The target is bL21, a protein of the large ribosomal subunit, and the binder is a 119-residue nanobody.

Target sequence: MFAVIRTGGKQYRVSPDTVLKVEKLDAEAGATVTFTDVLAVGGESGTTIGAPLVAGATVTATVIAQDRLDTVIIFKKRRRQNSRRKNGHRQPVTVLRIAAINAA

Starting nanobody: QVKLQESGGGLVQPGGSLRLSCASSVPIYDFVYMGWYRQAPGKQRELVAGINHDGIITYADSVKGRFTISRDDAKNTVFLQMNSLTTEDTAVYYCNAIELDDYEVDDYWGQGTQVTVSS

Backbone model:
């Protein structure tokens, strides 16, 4: 089962247990967040496409961390050569783990 | 590449204690998050405890006051001290680590260690 959610002006295809980074959300680590901007929900029985949203569908996630990408890059450059980049834009991000997809 | 190895599981009587360890093949300072999840037969895997790189700790309500997560960066190891165990704590316990950069989020899991609380 998957969903497409929209947050921070971007779209993400997610399934339960997916870990993703999104534009910063105002929530504490450990908190549950609920996304109502669900553009599609799909599974083995087919896909529902929203117009633009799938009415009543939600996706819940747990906040793992609030972070900034450039800080993490400095600590990781030796192990992940293709990921060793200095970014001139410091973008605050929220790291989430998807808990559930609730189809309407 | 990244390997997580759990240890310390086993059989324990109700009210007893166990300490789980999760050893990482790479420095744990590089992870944005490490945590413990558990899965009982026929149930979904659930969060038990987690610690992020800022030192913020999260516990499931069912384990608060009984379980303690900690980390030892010099040993590349995260621990879960489990006290006052009940039969409801019986599960396979999995270590989790999350790595973050500009382009990727990587989600690593150990193989799990069985904890059985039984009289």
């Amino acid at each position: 089962m998957f969903a497409v959610i929209r947050t921070g002006g971007k779209q993400y295809r997610v399934s339960p247990d997916t870990v993703l980074k999104v534009e910063k959300l105002d929530a504490e680590a450990g908190a549950t967040v609920t996304f109502t901007d669900v553009l599609a929900v799909g599974g083995e029985s087919g896909t529902t496409i929203g117009a633009p949203l799938v009415a009543g569908a939600t996706v819940t996630a747990t906040v793992i961390a609030q972070d900034r990408l450039d800080t993490v890059i400095i600590f990781k450059k030796r192990r992940r050569q293709n990921s060793r980049r200095k970014n001139g834009h410091r973008q605050p991000v929220t790291v989430l783990r998807i808990a559930a997809i609730n189809a309407a | 590449q990244v390997k997580l190895q759990e240890s310390g599981g086993g059989l324990v009587q109700p009210g007893g204690s166990l300490r789980l360890s999760c050893a990482s093949s790479v420095p744990i300072y590089d992870f944005v998050y490490m945590g413990w999840y558990r899965q009982a037969p026929g149930k979904q895997r659930e969060l038990v405890a987690g610690i992020n790189h800022d030192g913020i700790i999260t516990y499931a309500d069912s384990v608060k006051g009984r379980f303690t997560i900690s980390r030892d960066d010099a040993k590349n190891t995260v621990f879960l001290q489990m006290n006052s165990l009940t039969t409801e704590d019986t599960a396979v316990y999995y270590c989790n680590a999350i790595e973050l950069d500009d382009y990727e989020v990587d989600d690593y899991w150990g193989q799990g260690t069985q904890v059985t609380v039984s009289s």

The site is mostly strand, including target V19, K21, I64, D67, V95 and R97, with loop residues A29 and D70. Numbering runs sequentially along each chain, not by an antibody scheme. Every structure and binding effect here is a computed estimate, not a measurement.

Binder T58 in CDR2 rests on target G30; in CDR3, the D102 backbone hydrogen-bonds to target K21 and V105 lies against target V19, L20 and K21. Do T58S, D102E and V105R cost any binding? Yes, predicted binding falls sharply. No reliable pose emerges; arginine may sit badly beside the target's lysine.

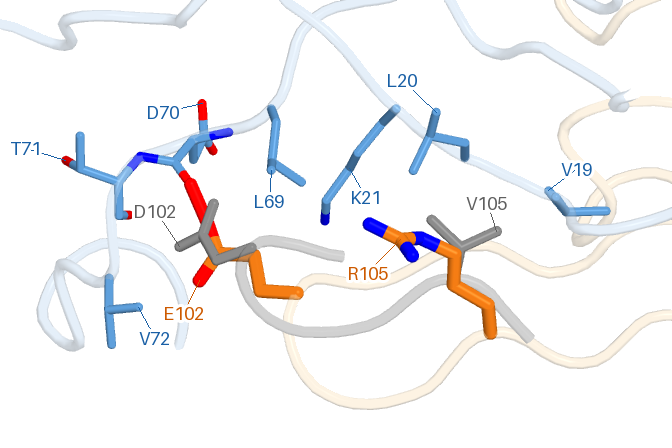
D102E and V105R near target V19, L20 and K21, with old side chains gray, new ones orange and target residues blue. These views use one predicted model apiece and draw its polar contacts as dashes; the description keeps to bonds found in a majority of the models.

In CDR3, the D101 backbone bonds to target K21, E104 grazes it, and D107 touches target V19 and salt-bridges target R97. Is the candidate with D101Y, E104T and D107N an improvement or a regression? A predicted regression. Y101 keeps the backbone bond and reaches target R84, but neutral N107 loses the salt bridge, a likely cause.

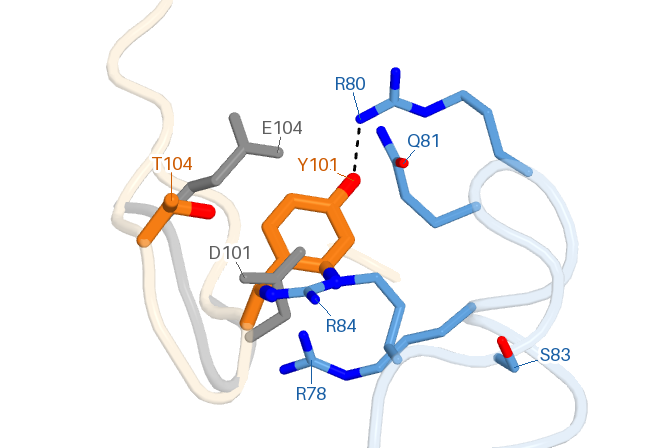
D101Y and E104T with target R78, R80 and R84.

Y29 in CDR1 has no lasting contact, while D102 holds target K21 through its backbone. What happens with Y29S and D102N? Predicted binding stays level. N102 keeps that bond, which needs no particular side chain, and meets target I73, while binder D101 loses its own bond.

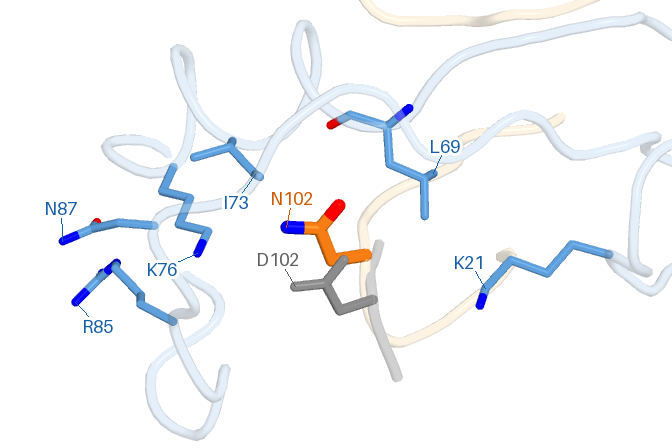
D102N with target K21, L69 and I73.

In CDR3, N96 hydrogen-bonds to target R97, and L100 nestles among target K21, D67, L69 and V95. How would N96Q and L100D change engagement? Modelled engagement weakens greatly, with no dependable pose. Aspartate beside target D67 and two hydrophobic side chains is plausibly unwelcome.

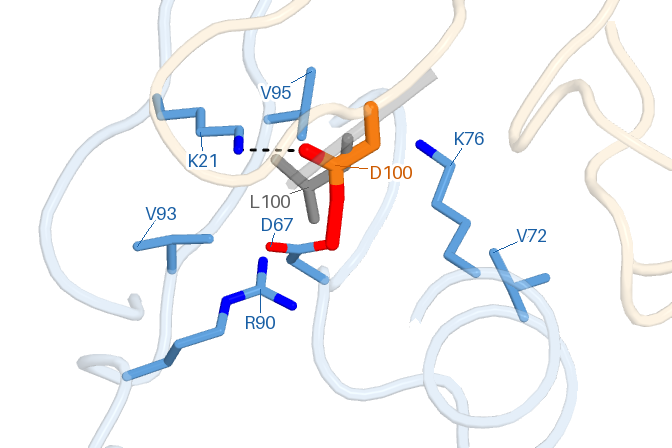
L100D with target K21, D67 and V95.

In CDR3, I98 covers target V19 and I64, L100 fills its niche, and Y103 brushes target K21. How do I98V, L100K and Y103Q alter recognition? Predicted recognition is about unchanged, though the pose shifts. V98 keeps only target V19 and K100 makes little contact, but Q103 meets target L69 and new backbone bonds may compensate.

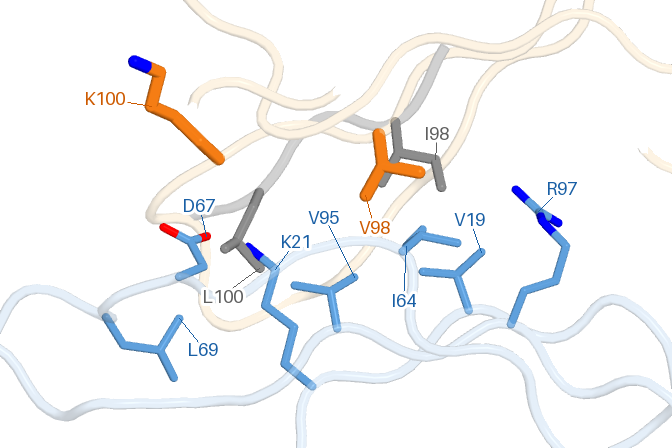
L100K and I98V with target V19, K21, I64 and D67.

V32 in CDR1 skims target A65 and D67, D101 bonds to target K21, and D107 pairs with target R97. Do V32A, D101E and D107N impair binding? Yes, severely in the prediction. No pose is trustworthy, and losing the charge at 107 is again a suspect.

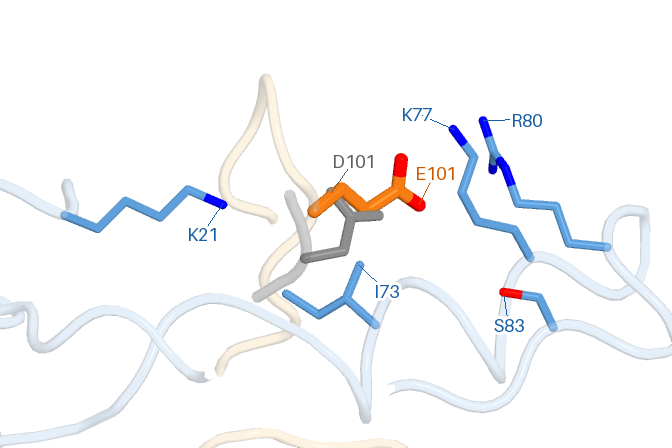
D101E with target K21, K77 and R80.

E99 in CDR3 has no stable partner, whereas D107 has target V19 and R97. Do E99T and D107A cost anything? Yes, a large predicted loss, with no settled pose. Alanine cannot form the salt bridge, which probably matters.

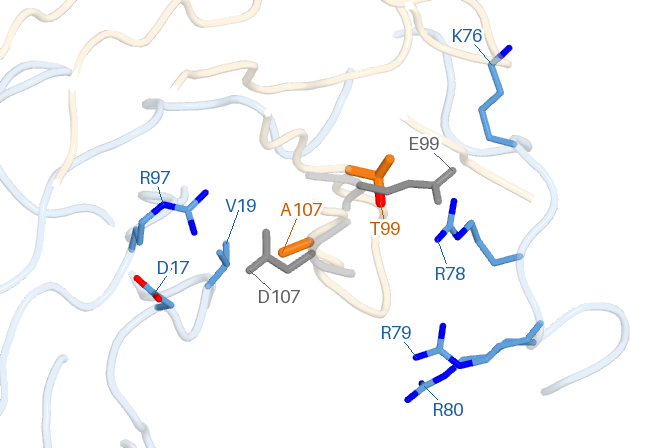
D107A and E99T with target V19, R79 and R97.

In CDR1, D30 grazes target K76 and V32 grazes target A65 and D67; D54 in CDR2 brushes target Q66. Do D30R, V32I and D54N make an improvement or a regression? Neither; the candidate is predicted to be on par. I32 reaches target V95, while R30 and N54 contribute little contact. The starting design remains the current lead.

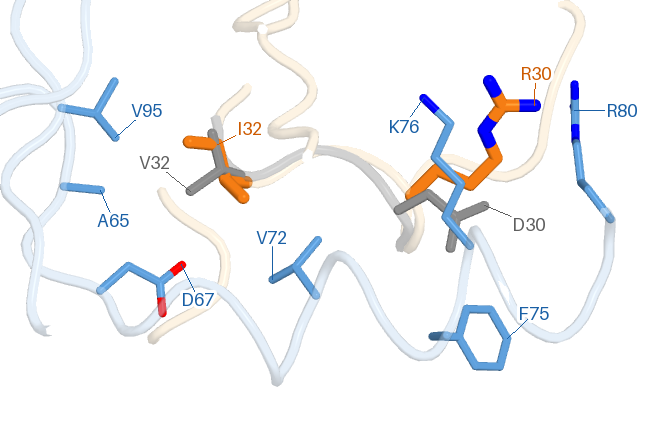
V32I and D30R with target D67, K76 and V95.

D30 lies at the edge of target K76, and the D101 and D102 backbones bond to target K21. What happens with D30K, D101T and D102N? Binding probably improves, and this candidate becomes the current lead. K30 has no steady partner and T101 only light contact, but N102 lies against target D70 and bonds to its backbone. A neutral amide may suit that acidic neighbour, although D102N brought no gain in its earlier pairing.

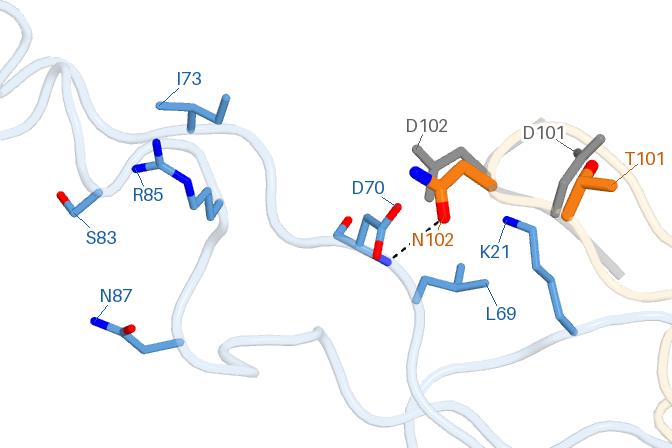
D102N and D101T with target K21, L69 and D70.

In CDR2, N52 hydrogen-bonds to the backbone of target I64, and D54 skims target Q66. How would N52T and D54K change engagement? Predicted engagement strengthens, and both substitutions join the current lead. T52 settles against target A65, and K54 brings positive charge near target D67, though only in glancing contact. Either might outweigh the loss of binder Y37's bond to target R97 and binder I56's contact with target A29.

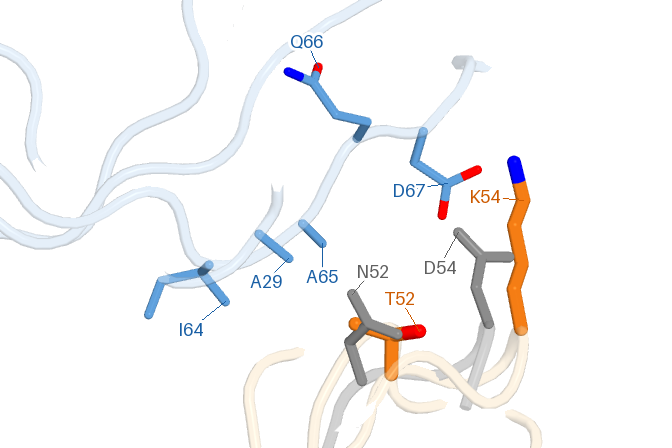
N52T and D54K with target I64, A65, Q66 and D67.

Y33 in CDR1 leans on target I64, and T52 on target A65. How do Y33I and T52Y alter recognition? Modelled recognition worsens greatly. Y52 reaches target A29 and I64, but I33 scarcely meets I64, and binder V32 and H53 both lose target D67. Moving the aromatic ring seems to unseat these neighbours.

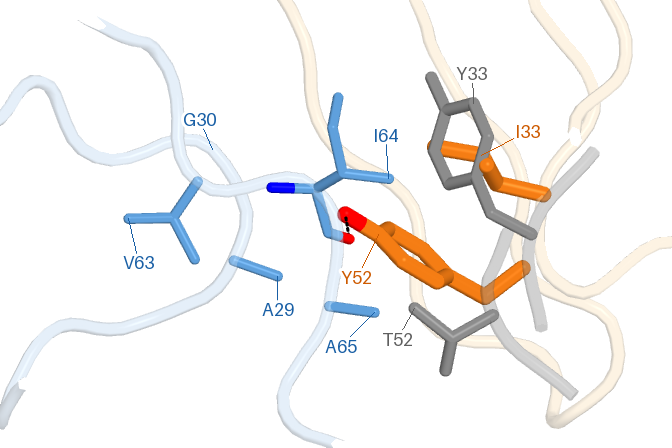
T52Y and Y33I with target A29, I64 and A65.

T58 touches target G30, I98 covers target V19 and I64, and Y103 brushes target K21. Do T58L, I98M and Y103N impair binding? Yes, predicted binding drops steeply. L58 adds target A29, M98 keeps both partners, and the N103 backbone bonds to target K21. Binder N102 loses its bond to target D70, but the contacts hardly explain so large a fall.

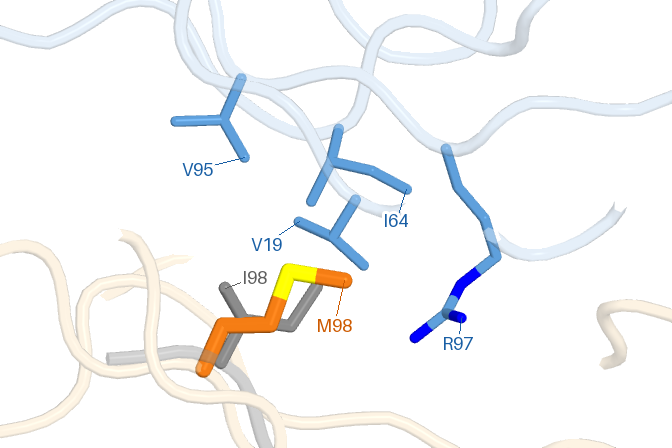
I98M with target V19, I64, V95 and R97.

N96 and D107 both hold target R97, while Y103 skims target K21. Do N96G, Y103N and D107Y cost anything? Yes, heavily in the prediction, and no credible pose remains. Removing two polar partners of the arginine is the likely reason.

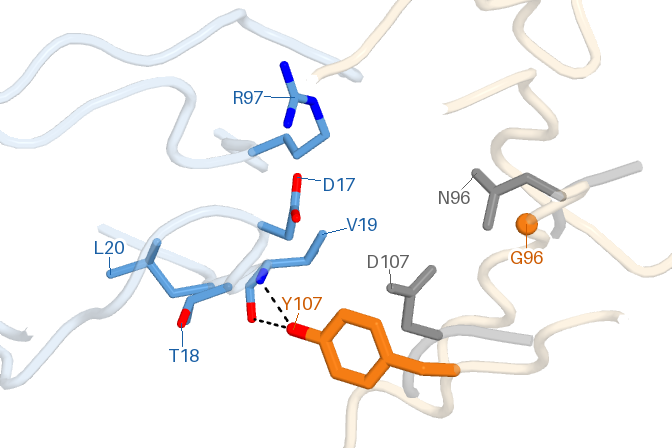
D107Y and N96G with target D17, V19 and R97.

I98 sits on target V19 and I64, and Y103 at the fringe of target K21. Do I98E and Y103S make an improvement or a regression? A large predicted regression. E98 keeps both contacts and salt-bridges target R97, while binder V105 loses target L20. Placing a charge on this hydrophobic patch may cost more than the bridge returns.

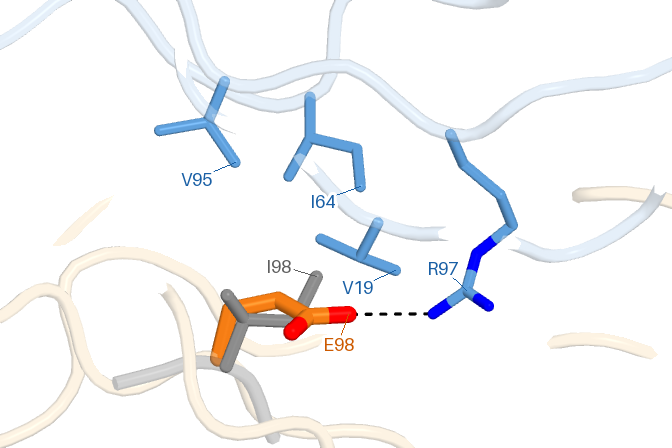
I98E with target V19, I64 and R97.

Neither Y29 in CDR1 nor I57 in CDR2 touches the target consistently. What happens with Y29S and I57L? Binding probably stays level, and the current lead stands. The new side chains also lack steady contacts, which likely explains the tolerance.

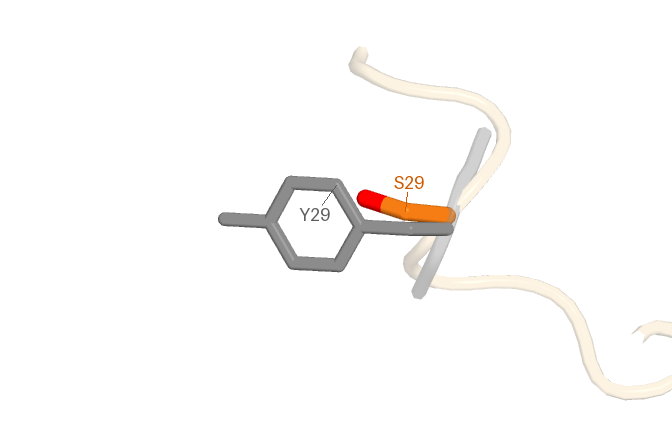
Y29S, with no target residue close enough to draw.

L100 contacts target K21, D67, L69 and V95, while Y103 just reaches target K21. How would L100N and Y103P change engagement? Predicted engagement weakens sharply. N100 hydrogen-bonds to target K21, D67 and the R68 backbone, and the P103 backbone bonds to target K21. These bonds apparently cannot replace leucine's hydrophobic packing, though proline may also distort the loop.

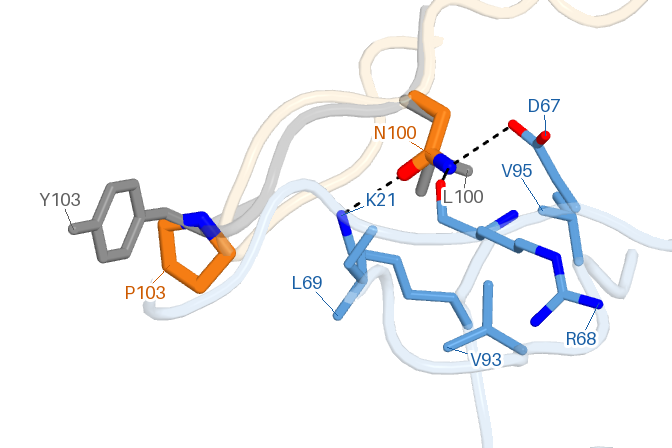
L100N and Y103P with target K21, D67, R68 and L69.

Y33 rests on target I64, Y103 grazes target K21, and D107 pairs with target R97. How do Y33I, Y103F and D107Y alter recognition? It is predicted to worsen greatly, leaving no reliable pose. Both Y33I and D107Y appeared in earlier losses, so either could be responsible.

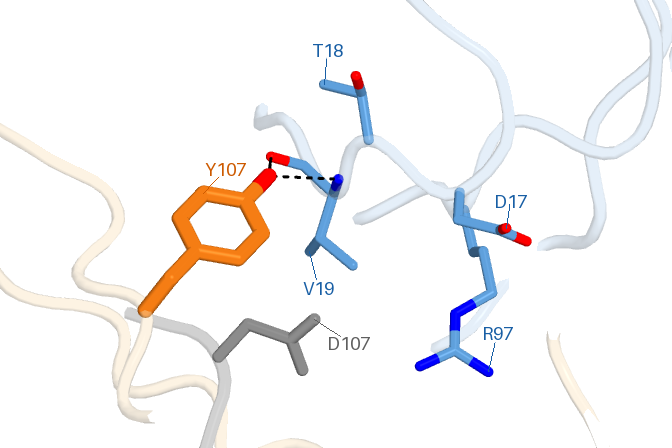
D107Y with target D17, V19 and R97.

V32 lies against target D67, which L100 also touches along with target K21, L69 and V95. Do V32T and L100P impair binding? Yes, modelled binding is far poorer, with no convincing pose. Proline probably both reduces the packing and constrains CDR3.

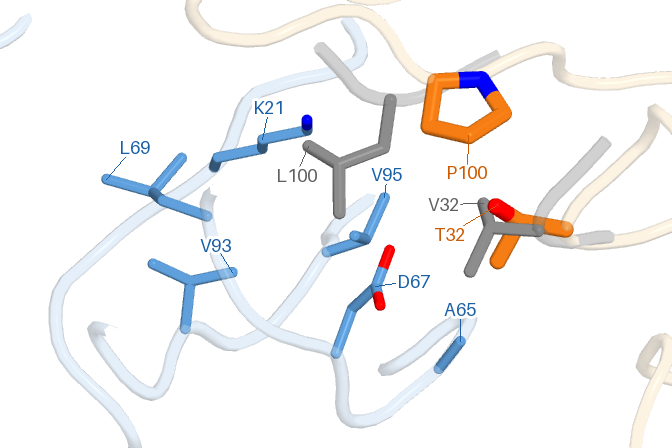
L100P and V32T with target D67, L69 and V95.

N96 bonds to target R97, and I98 covers target V19 and I64. Do N96Q and I98F cost anything? Yes, a large predicted loss, without a dependable pose. Both side chains grow, perhaps beyond the space available.

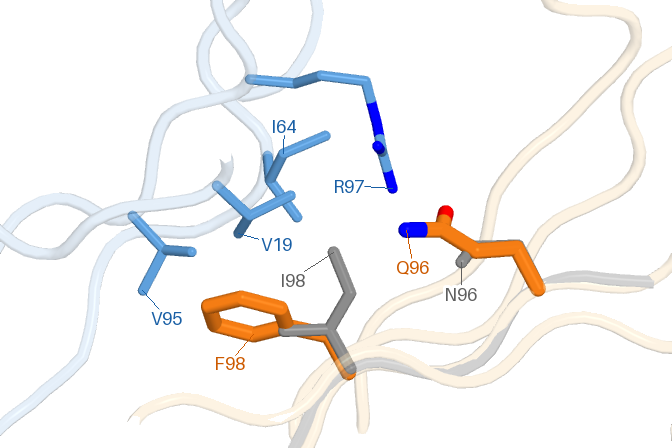
I98F and N96Q, laid onto the earlier design's pose, with target V19, I64 and R97.

The best design overall carries D30K, N52T, D54K, D101T and D102N. It is predicted to bind far better than the start, with moderate confidence in the modelled interface.

Final nanobody: QVKLQESGGGLVQPGGSLRLSCASSVPIYKFVYMGWYRQAPGKQRELVAGITHKGIITYADSVKGRFTISRDDAKNTVFLQMNSLTTEDTAVYYCNAIELTNYEVDDYWGQGTQVTVSS

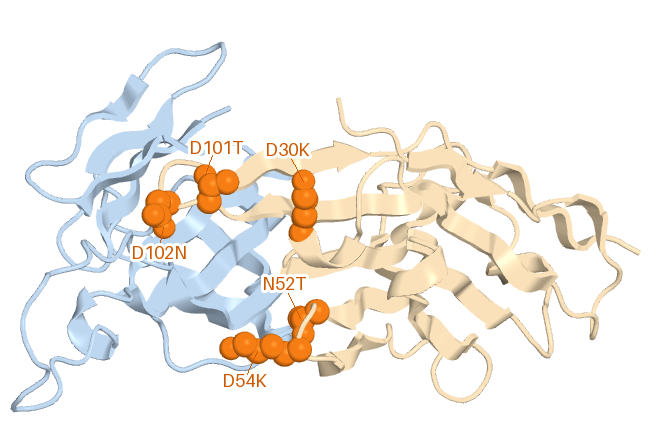
The whole final complex, with the target pale blue, the binder pale orange and side chains that differ from the start as orange spheres.

Substitutions always came in groups, so advice on single positions is inference. Around target R97, the predictions favor keeping binder N96 as a hydrogen-bond partner and D107 as a salt-bridge partner; every candidate changing either lost ground. Framework W109 also lies against that arginine, and binder R45 pairs with target D17.

Over target V19, I64, L69 and V95, the predictions favor hydrophobic side chains: binder Y33, I98, L100 and V105. Valine at 98 and lysine at 100 held level together, but in a shifted pose. Around target A65, D67 and D70, the favored design has a compact T52, a hydrogen-bonding H53, a nearby K54 and a neutral N102, whose backbone also bonds to target K21. Binder positions 29 and 57 appear tolerant.

The predictions discourage bulkier or acidic residues at 98, aspartate, asparagine or proline at 100, and trading away the ring at 33. They also show that extra hydrogen bonds or salt bridges need not help when they come at the expense of hydrophobic fit.